# Shaping an antibody against a bacterial thioredoxin family protein

Our target, a bacterial thioredoxin family protein: MKLQILGTGCPKCKALFQAAEQANQAEGWNAELEKIEDIRKIIEFGVMQTPALALDGRVLVTGRVPSAKEIAELVAKAR

Our starting antibody Fv: VH: QVHLEESGGGLVKPGGSLRLSCVASGFTFDEYYMSWIRQAPGKGLEWLSYINQGGEAISNADSMKGRFTISRDNARSSLYLQVHSLRVEDTAVYYCARTNSRRRGKGVAFDHWGQGTLVTVSS VL: QSALTQPPSASGTPGQRVTISCSGSSSNGGILYFHWYQQLPGTAPKLLIYSDNKRESGVPDRFSGSRSGTSASLAISGLRSEDEADYYCAAYEFSRNLWVFGTGTKVTVL

Modelled complex:
Amino acid sequence: MKLQILGTGCPKCKALFQAAEQANQAEGWNAELEKIEDIRKIIEFGVMQTPALALDGRVLVTGRVPSAKEIAELVAKAR
Amino acid sequence: QVHLEESGGGLVKPGGSLRLSCVASGFTFDEYYMSWIRQAPGKGLEWLSYINQGGEAISNADSMKGRFTISRDNARSSLYLQVHSLRVEDTAVYYCARTNSRRRGKGVAFDHWGQGTLVTVSS
Amino acid sequence: QSALTQPPSASGTPGQRVTISCSGSSSNGGILYFHWYQQLPGTAPKLLIYSDNKRESGVPDRFSGSRSGTSASLAISGLRSEDEADYYCAAYEFSRNLWVFGTGTKVTVL
Repeated sequence: MKLQILGTGCPKCKALFQAAEQANQAEGWNAELEKIEDIRKIIEFGVMQTPALALDGRVLVTGRVPSAKEIAELVAKAR
Repeated sequence: QVHLEESGGGLVKPGGSLRLSCVASGFTFDEYYMSWIRQAPGKGLEWLSYINQGGEAISNADSMKGRFTISRDNARSSLYLQVHSLRVEDTAVYYCARTNSRRRGKGVAFDHWGQGTLVTVSS
Repeated sequence: QSALTQPPSASGTPGQRVTISCSGSSSNGGILYFHWYQQLPGTAPKLLIYSDNKRESGVPDRFSGSRSGTSASLAISGLRSEDEADYYCAAYEFSRNLWVFGTGTKVTVL
């Protein structure tokens, strides 16, 4: 399973990556984390506001940084 | 068939308020960003606002700040625009439009529009 | 924010090629993709071209889009009377989270 962090490297984008790392470790998913920083690719996900988090190409949240706990809940609902 | 139907337009005096509605059918409404776009008589298209799938991410044109509020009710497949402090220059046909999702492979483009609802602001 | 600039009108006779320009400015915050919309008289706009040069389903191949830098072009080859309409470009300014439309071009078939 892959978690994609969509964003151009801004402070919120870094915070989202860290929160996703924390959730991955806490839940034991052993997920691959991928940063997607190319705006053209980000728009093709259908994301209009960054940062965004996706699970295997499915956008879970956009325009904010959820906590690691909330990320765990979003992933569980999407699986 | 994807269908979007606007309503709630009409004649209103300057300073008045209206609530515009857009009812969607033929697609999974909560998978799409939705926008309001208007067109004054004989004029071009003006984008006003969008709202994301869940309703938590909104963007407004600078000129609309404080007077227009976008919202959605996913349980009713409905998009809304609350308009306040209306002015004569707000006279326009108001369209709702969906933004194509990544599931459709078209990036972020307005791929379906309603027929519009006319708002006339006149004393 | 600034609208995208288009010529107010274009015209041709049946069978001719008509092109419509769409220009962003330095104030338009980095335009990634151009889209094109057709508005027939008395109707809502309809998507023709998305992501610079891709045709929407059901759009004849005589419509084509292209892009160079901050400018885009819509070409209508083999002009037909049913192509008489208003045409708008549009772009999303990702850095500002804003959509902008072009000023619009009325195409007349002579």

The site runs from a helical stretch, Ile39 to Phe45, through the loop from Gly46 to Thr50, and takes in Thr62 and Gly63. Antibody residues carry HC or LC, for heavy or light chain, numbered sequentially along each; unprefixed residues are the target's.

Every structure and binding change here comes from computation, not experiment. Each variant is built on the baseline, the best design so far, and only an improvement is carried forward.

## HC Y33H

HC Tyr33 rests against Met48. Introduce Y33H and what you get is a large decline in predicted binding. No reliable pose emerges, so we can only suspect that the smaller, more polar ring covers methionine poorly.

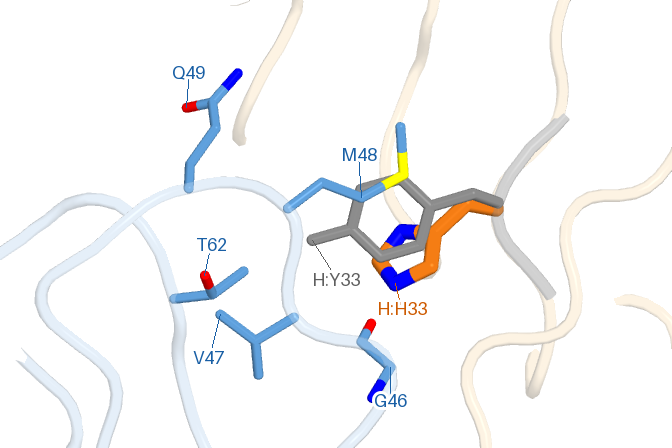
HC Y33H laid onto the baseline pose near Met48 and Gln49, with the old side chain gray, the new orange and target residues blue. These views use one predicted model apiece and draw its polar contacts as dashes; the description keeps to bonds found in a majority of the models.

## LC Y33V/Y92F

LC Tyr33 touches Ile43, while LC Tyr92 packs against Met48 and hydrogen-bonds to its backbone. Seemingly, this variant's predicted affinity is lower than the baseline's. Both new residues keep the packing, but that hydrogen bond goes, and LC Leu32 leaves Ile39 and Ile43. Either substitution could be responsible.

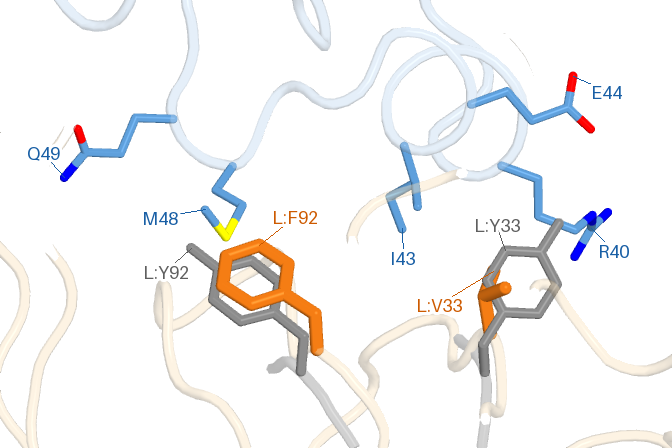
LC Y33V/Y92F with Ile43 and Met48.

## HC Y50H

HC Tyr50 lies against Met48 and Gln49, hydrogen-bonding to the latter. With Y50H in place, the model suggests the antibody binds better. Histidine keeps both packing contacts without the bond. Meanwhile, HC Tyr33 gains a hydrogen bond to Gln49, and HC Gln53 one to the Gly46 backbone. Perhaps the smaller ring lets its neighbors settle closer. This becomes our baseline.

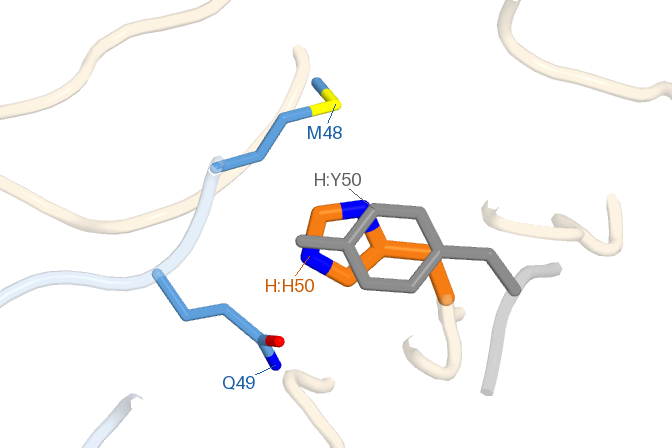
HC Y50H beside Met48 and Gln49.

## LC F94L

LC Phe94 spans Ile39, Ile43 and Met48. Swap in leucine and you get a steep fall in predicted binding. Leucine reaches Ile39, Ile42, Met48 and Thr50 but misses Ile43. A broad, flat ring probably fills this hydrophobic patch better than a branched chain.

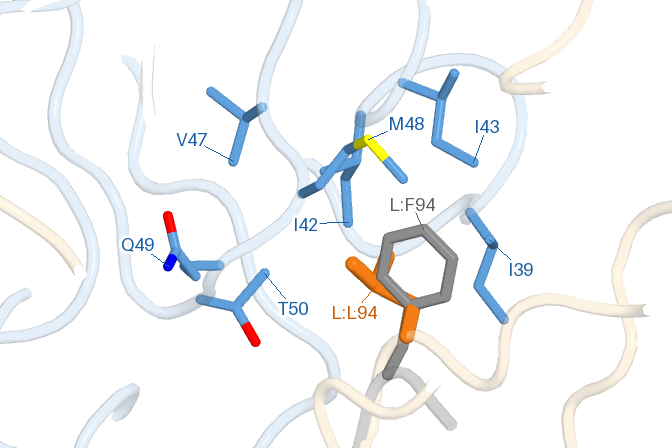
LC F94L among Ile39, Ile42, Ile43, Met48 and Thr50.

## LC Y92F

Here we remove just the hydroxyl through which LC Tyr92 bonds to the Met48 backbone. The variant's computed affinity appears lower than the baseline's. The ring still packs against Met48 and other contacts hold, which points to the missing hydrogen bond.

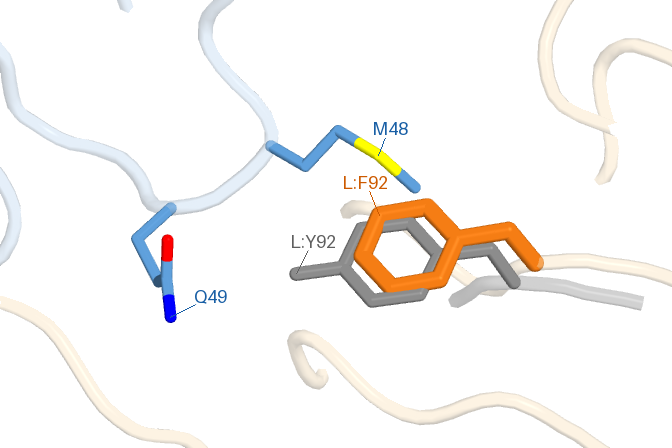
LC Y92F beside Met48 and Gln49.

## LC W99R

LC Trp99 also leans on Met48. With arginine there, the antibody is predicted to bind far worse. The model finds no trustworthy pose; presumably a flexible, charged chain cannot replace a broad aromatic wall around methionine.

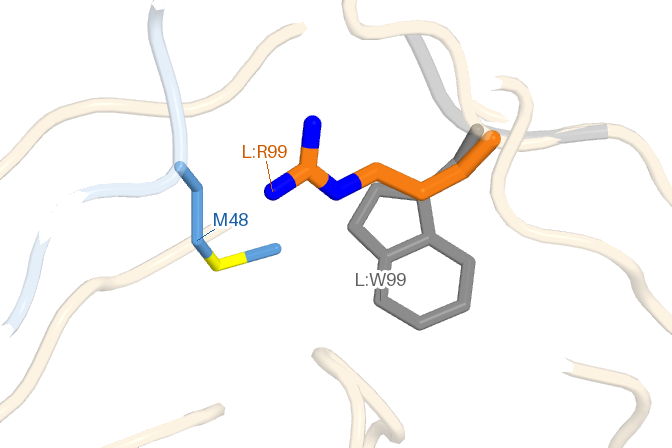
LC W99R laid onto the baseline pose beside Met48.

## HC A57L

HC Ala57 touches Thr62, and its backbone hydrogen-bonds to Gln49. Introduce A57L and predicted binding declines. Leucine packs against Gln49, Thr62 and Gly63, but the backbone bond disappears, as do the bonds from HC Ser59 to Gln49 and HC Tyr33 to the Met48 backbone. The extra bulk likely pushes these polar partners apart.

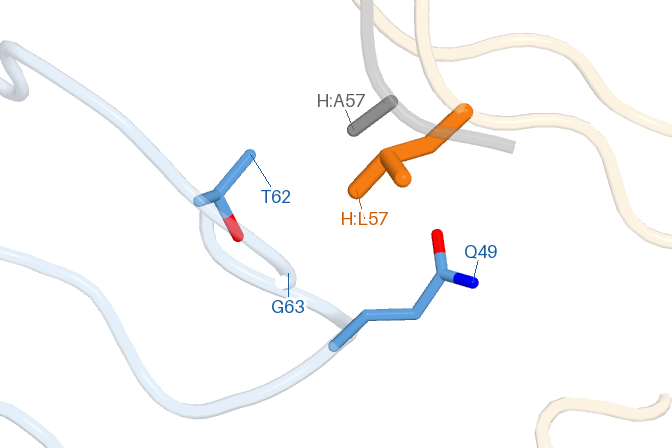
HC A57L with Gln49, Thr62 and Gly63.

## HC S101A/R103E

HC Ser101 only grazes Ile43 and Gly46, and HC Arg103 has no lasting target contact. This variant's predicted affinity comes out higher than the baseline's. Alanine packs against Gly46 and Met48, and HC Arg102 now lies against Gly46; the glutamate makes no steady contact. A small nonpolar group may suit this spot, though the charge reversal could also matter, and neither is tested alone. Both enter the baseline.

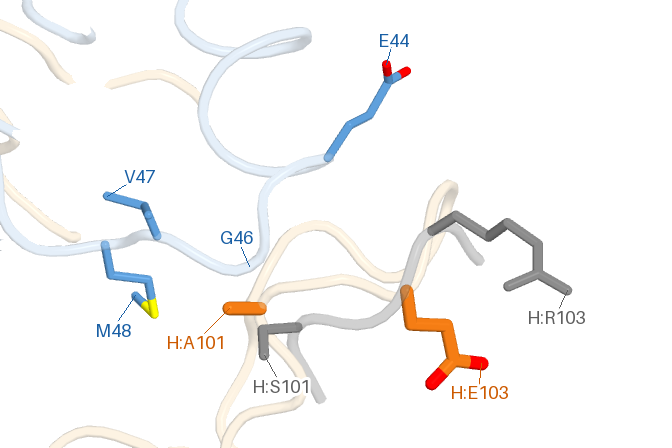
HC S101A/R103E near Glu44, Gly46 and Met48.

## LC Y92F/F94L

LC Tyr92 bonds to the Met48 backbone; LC Phe94 covers Ile39, Ile43 and Met48, with a backbone hydrogen bond to Thr50. With both substituted, the antibody is expected to bind much worse. The pose shifts, both new residues touch only Met48, and HC Ala57 and HC Ser59 release Gln49. Two weakened anchors may let the interface slip.

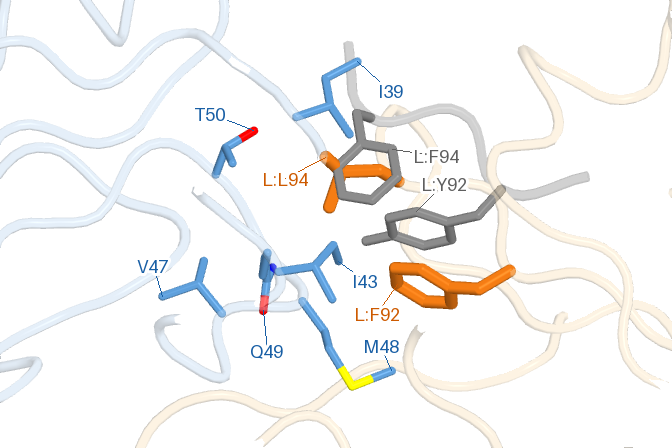
LC Y92F/F94L with Ile39, Ile43, Met48 and Thr50.

## HC R102N with LC Y92F

HC Arg102 packs against Gly46 and hydrogen-bonds to the Phe45 backbone, as LC Tyr92 does to that of Met48. Replace both and you get a large drop in predicted binding. Both bonds vanish, and asparagine merely brushes the target, probably for lack of reach. Since LC Y92F is costly alone, we cannot assign the asparagine's share.

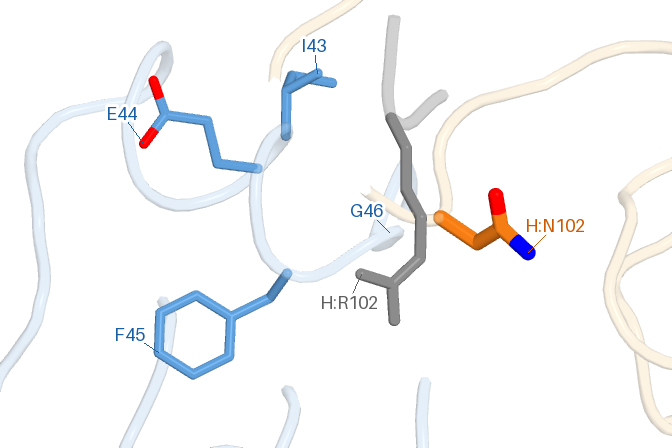
HC R102N near Glu44, Phe45 and Gly46.

## HC R102N with LC F94L

Now we change HC Arg102, the partner of Phe45 and Gly46, together with LC Phe94 on the hydrophobic patch. Computed affinity is much lower than the baseline's. Asparagine hardly makes contact, and leucine loses Ile43 and the backbone bond to Thr50. Given its earlier showing, leucine alone might explain this.

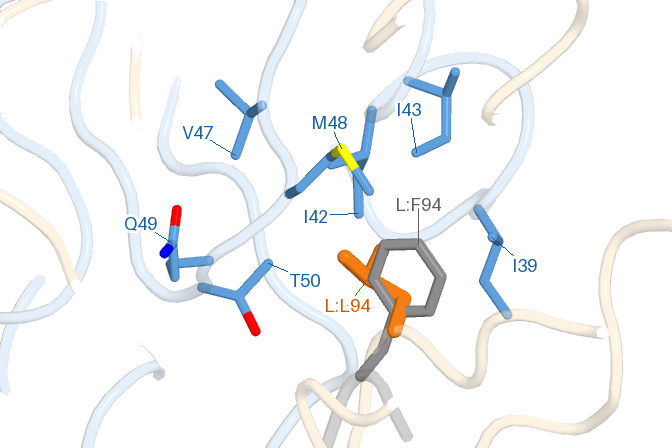
LC F94L with Ile39, Ile42, Ile43, Met48 and Thr50.

## HC T99V

HC Thr99 sits against Met48. With valine in place, the model suggests far poorer binding. Valine is similar in shape and still touches Met48, yet HC Tyr33, HC His50 and HC Ala57 all lose contacts with Gln49. The threonine hydroxyl may help organize the antibody's own loops.

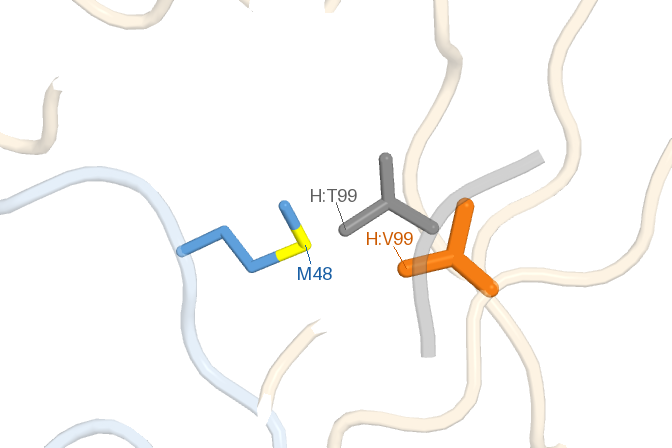
HC T99V beside Met48.

## HC R102N with LC Y33V

HC Arg102 holds the Phe45 backbone, while LC Tyr33 now just skims Arg40. Introduce these two substitutions and predicted binding falls sharply. Asparagine gives up the hydrogen bond and the Gly46 packing; valine still skims Arg40. The arginine's lost contacts are a possible cause, but this pair cannot establish that.

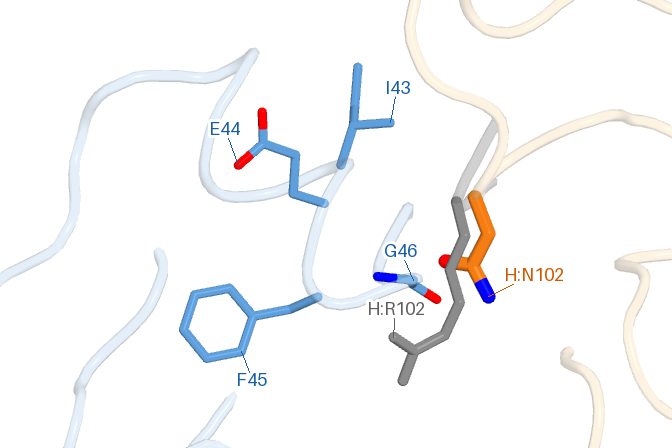
HC R102N near Ile43, Phe45 and Gly46.

## LC Y92F

We return to LC Tyr92 and its bond to the Met48 backbone, now on the baseline carrying HC S101A/R103E. The variant's modelled affinity is far lower. Phenylalanine keeps the packing but loses the bond, and HC His50, HC Ala57 and HC Ser59 all let go of Gln49. That hydroxyl seems to help align the target loop for both chains.

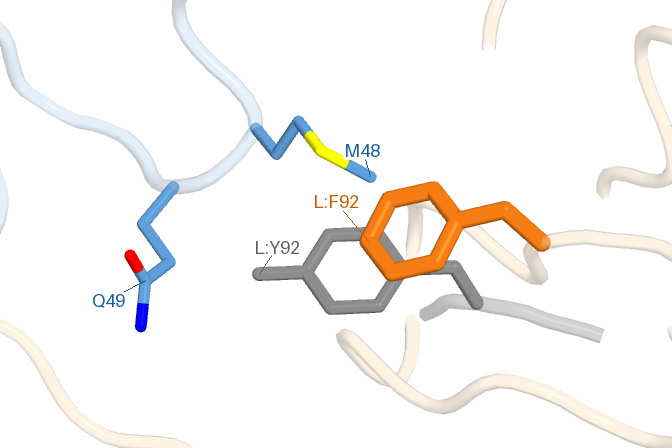
LC Y92F with Met48 and Gln49.

## LC N97L

LC Asn97 lies against Gln49 and hydrogen-bonds to both the backbone and side chain of Thr50. With leucine there, the antibody is predicted to bind worse. The Gln49 packing survives, but a hydrocarbon side chain cannot supply the Thr50 bonds, and that is the likely cost.

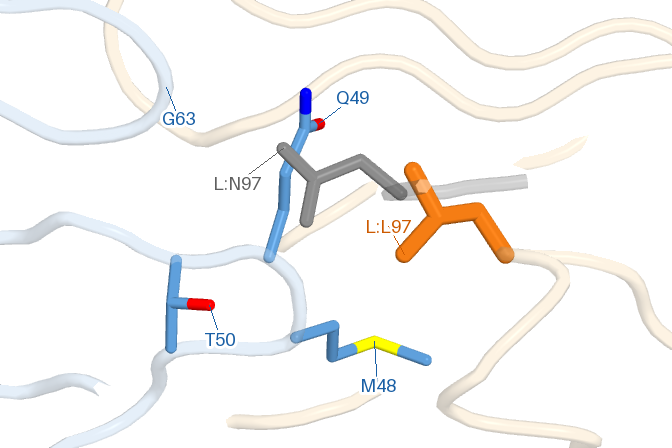
LC N97L beside Gln49 and Thr50.

## LC Y33V

LC Tyr33 makes only glancing contact with Arg40. Introduce Y33V alone and you get a large decline in predicted binding. Valine has no steady target contact, and HC His50 moves from Gln49 to Met48. These small changes do not explain the size of the loss. Notice that this substitution could account for the result of its pairing with HC R102N.

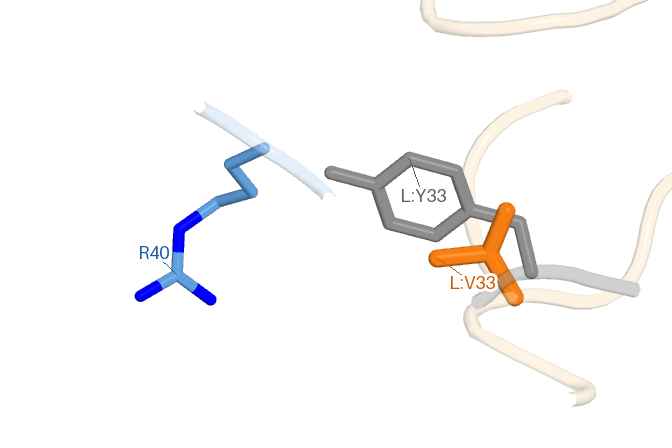
LC Y33V near Arg40.

## LC I31G/Y92F

LC Ile31 makes no sustained target contact, and LC Tyr92 bonds to the Met48 backbone. This variant's predicted affinity lies far below the baseline's. Glycine just brushes Arg40, the tyrosine's bond is gone, and HC Gln53 loses its bond to Gly46. LC Y92F alone produces a large loss on this baseline, so the glycine's effect remains unknown.

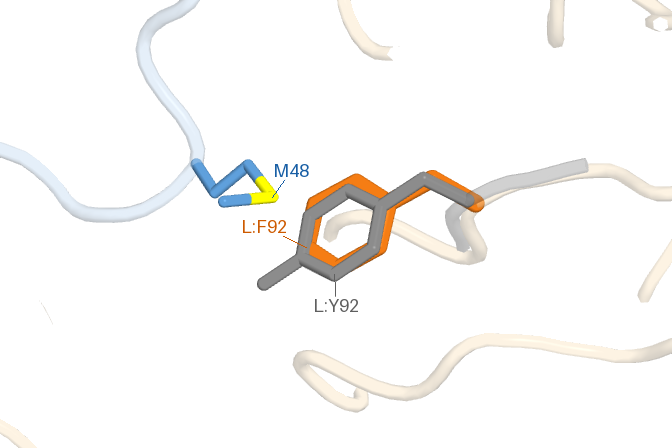
LC Y92F beside Met48, with the old binder laid onto the new pose.

## What this target wants from a binder

The best design carries HC Y50H/S101A/R103E. It has a confidently modelled interface and is predicted to bind far better than the start.

Its sequence: VH: QVHLEESGGGLVKPGGSLRLSCVASGFTFDEYYMSWIRQAPGKGLEWLSHINQGGEAISNADSMKGRFTISRDNARSSLYLQVHSLRVEDTAVYYCARTNARERGKGVAFDHWGQGTLVTVSS VL: QSALTQPPSASGTPGQRVTISCSGSSSNGGILYFHWYQQLPGTAPKLLIYSDNKRESGVPDRFSGSRSGTSASLAISGLRSEDEADYYCAAYEFSRNLWVFGTGTKVTVL

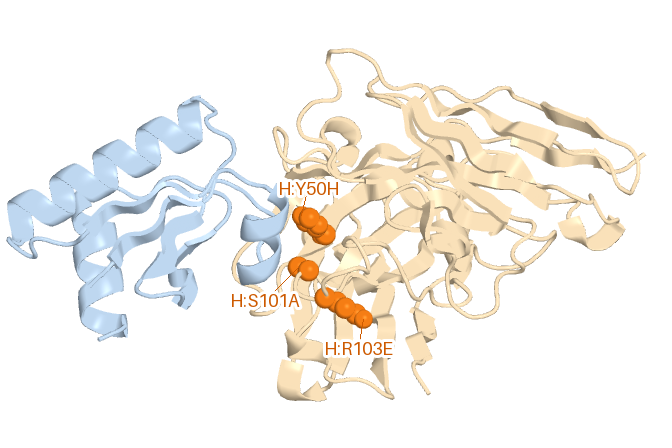
The final complex, with the target pale blue, the antibody pale orange and side chains that differ from the start as orange spheres.

The predictions favor enclosing Met48, with large aromatics at HC Tyr33, LC Tyr92 and LC Trp99, and with LC Phe94 extending that cover over Ile39 and Ile43.

They also favor hydrogen bonds along the target loop: both of those tyrosines to the Met48 backbone; HC Tyr33, HC Ser59 and the HC Ala57 backbone to Gln49; and LC Asn97 to Thr50. At the helix end, HC Arg102 bonds to the Phe45 backbone and HC Arg104 forms a salt bridge with Glu44, though neither is tested alone.

Close to the loop, the model prefers compact residues: histidine over tyrosine at HC 50, alanine over leucine at HC 57, and alanine at HC 101, at least alongside HC Glu103.

It disfavors shrinking the aromatics around Met48, putting charge in place of LC Trp99, or trading hydrogen bonds for hydrophobic contact. And it favors keeping HC Thr99 and LC Tyr33, which matter more to predicted binding than their modest contacts suggest.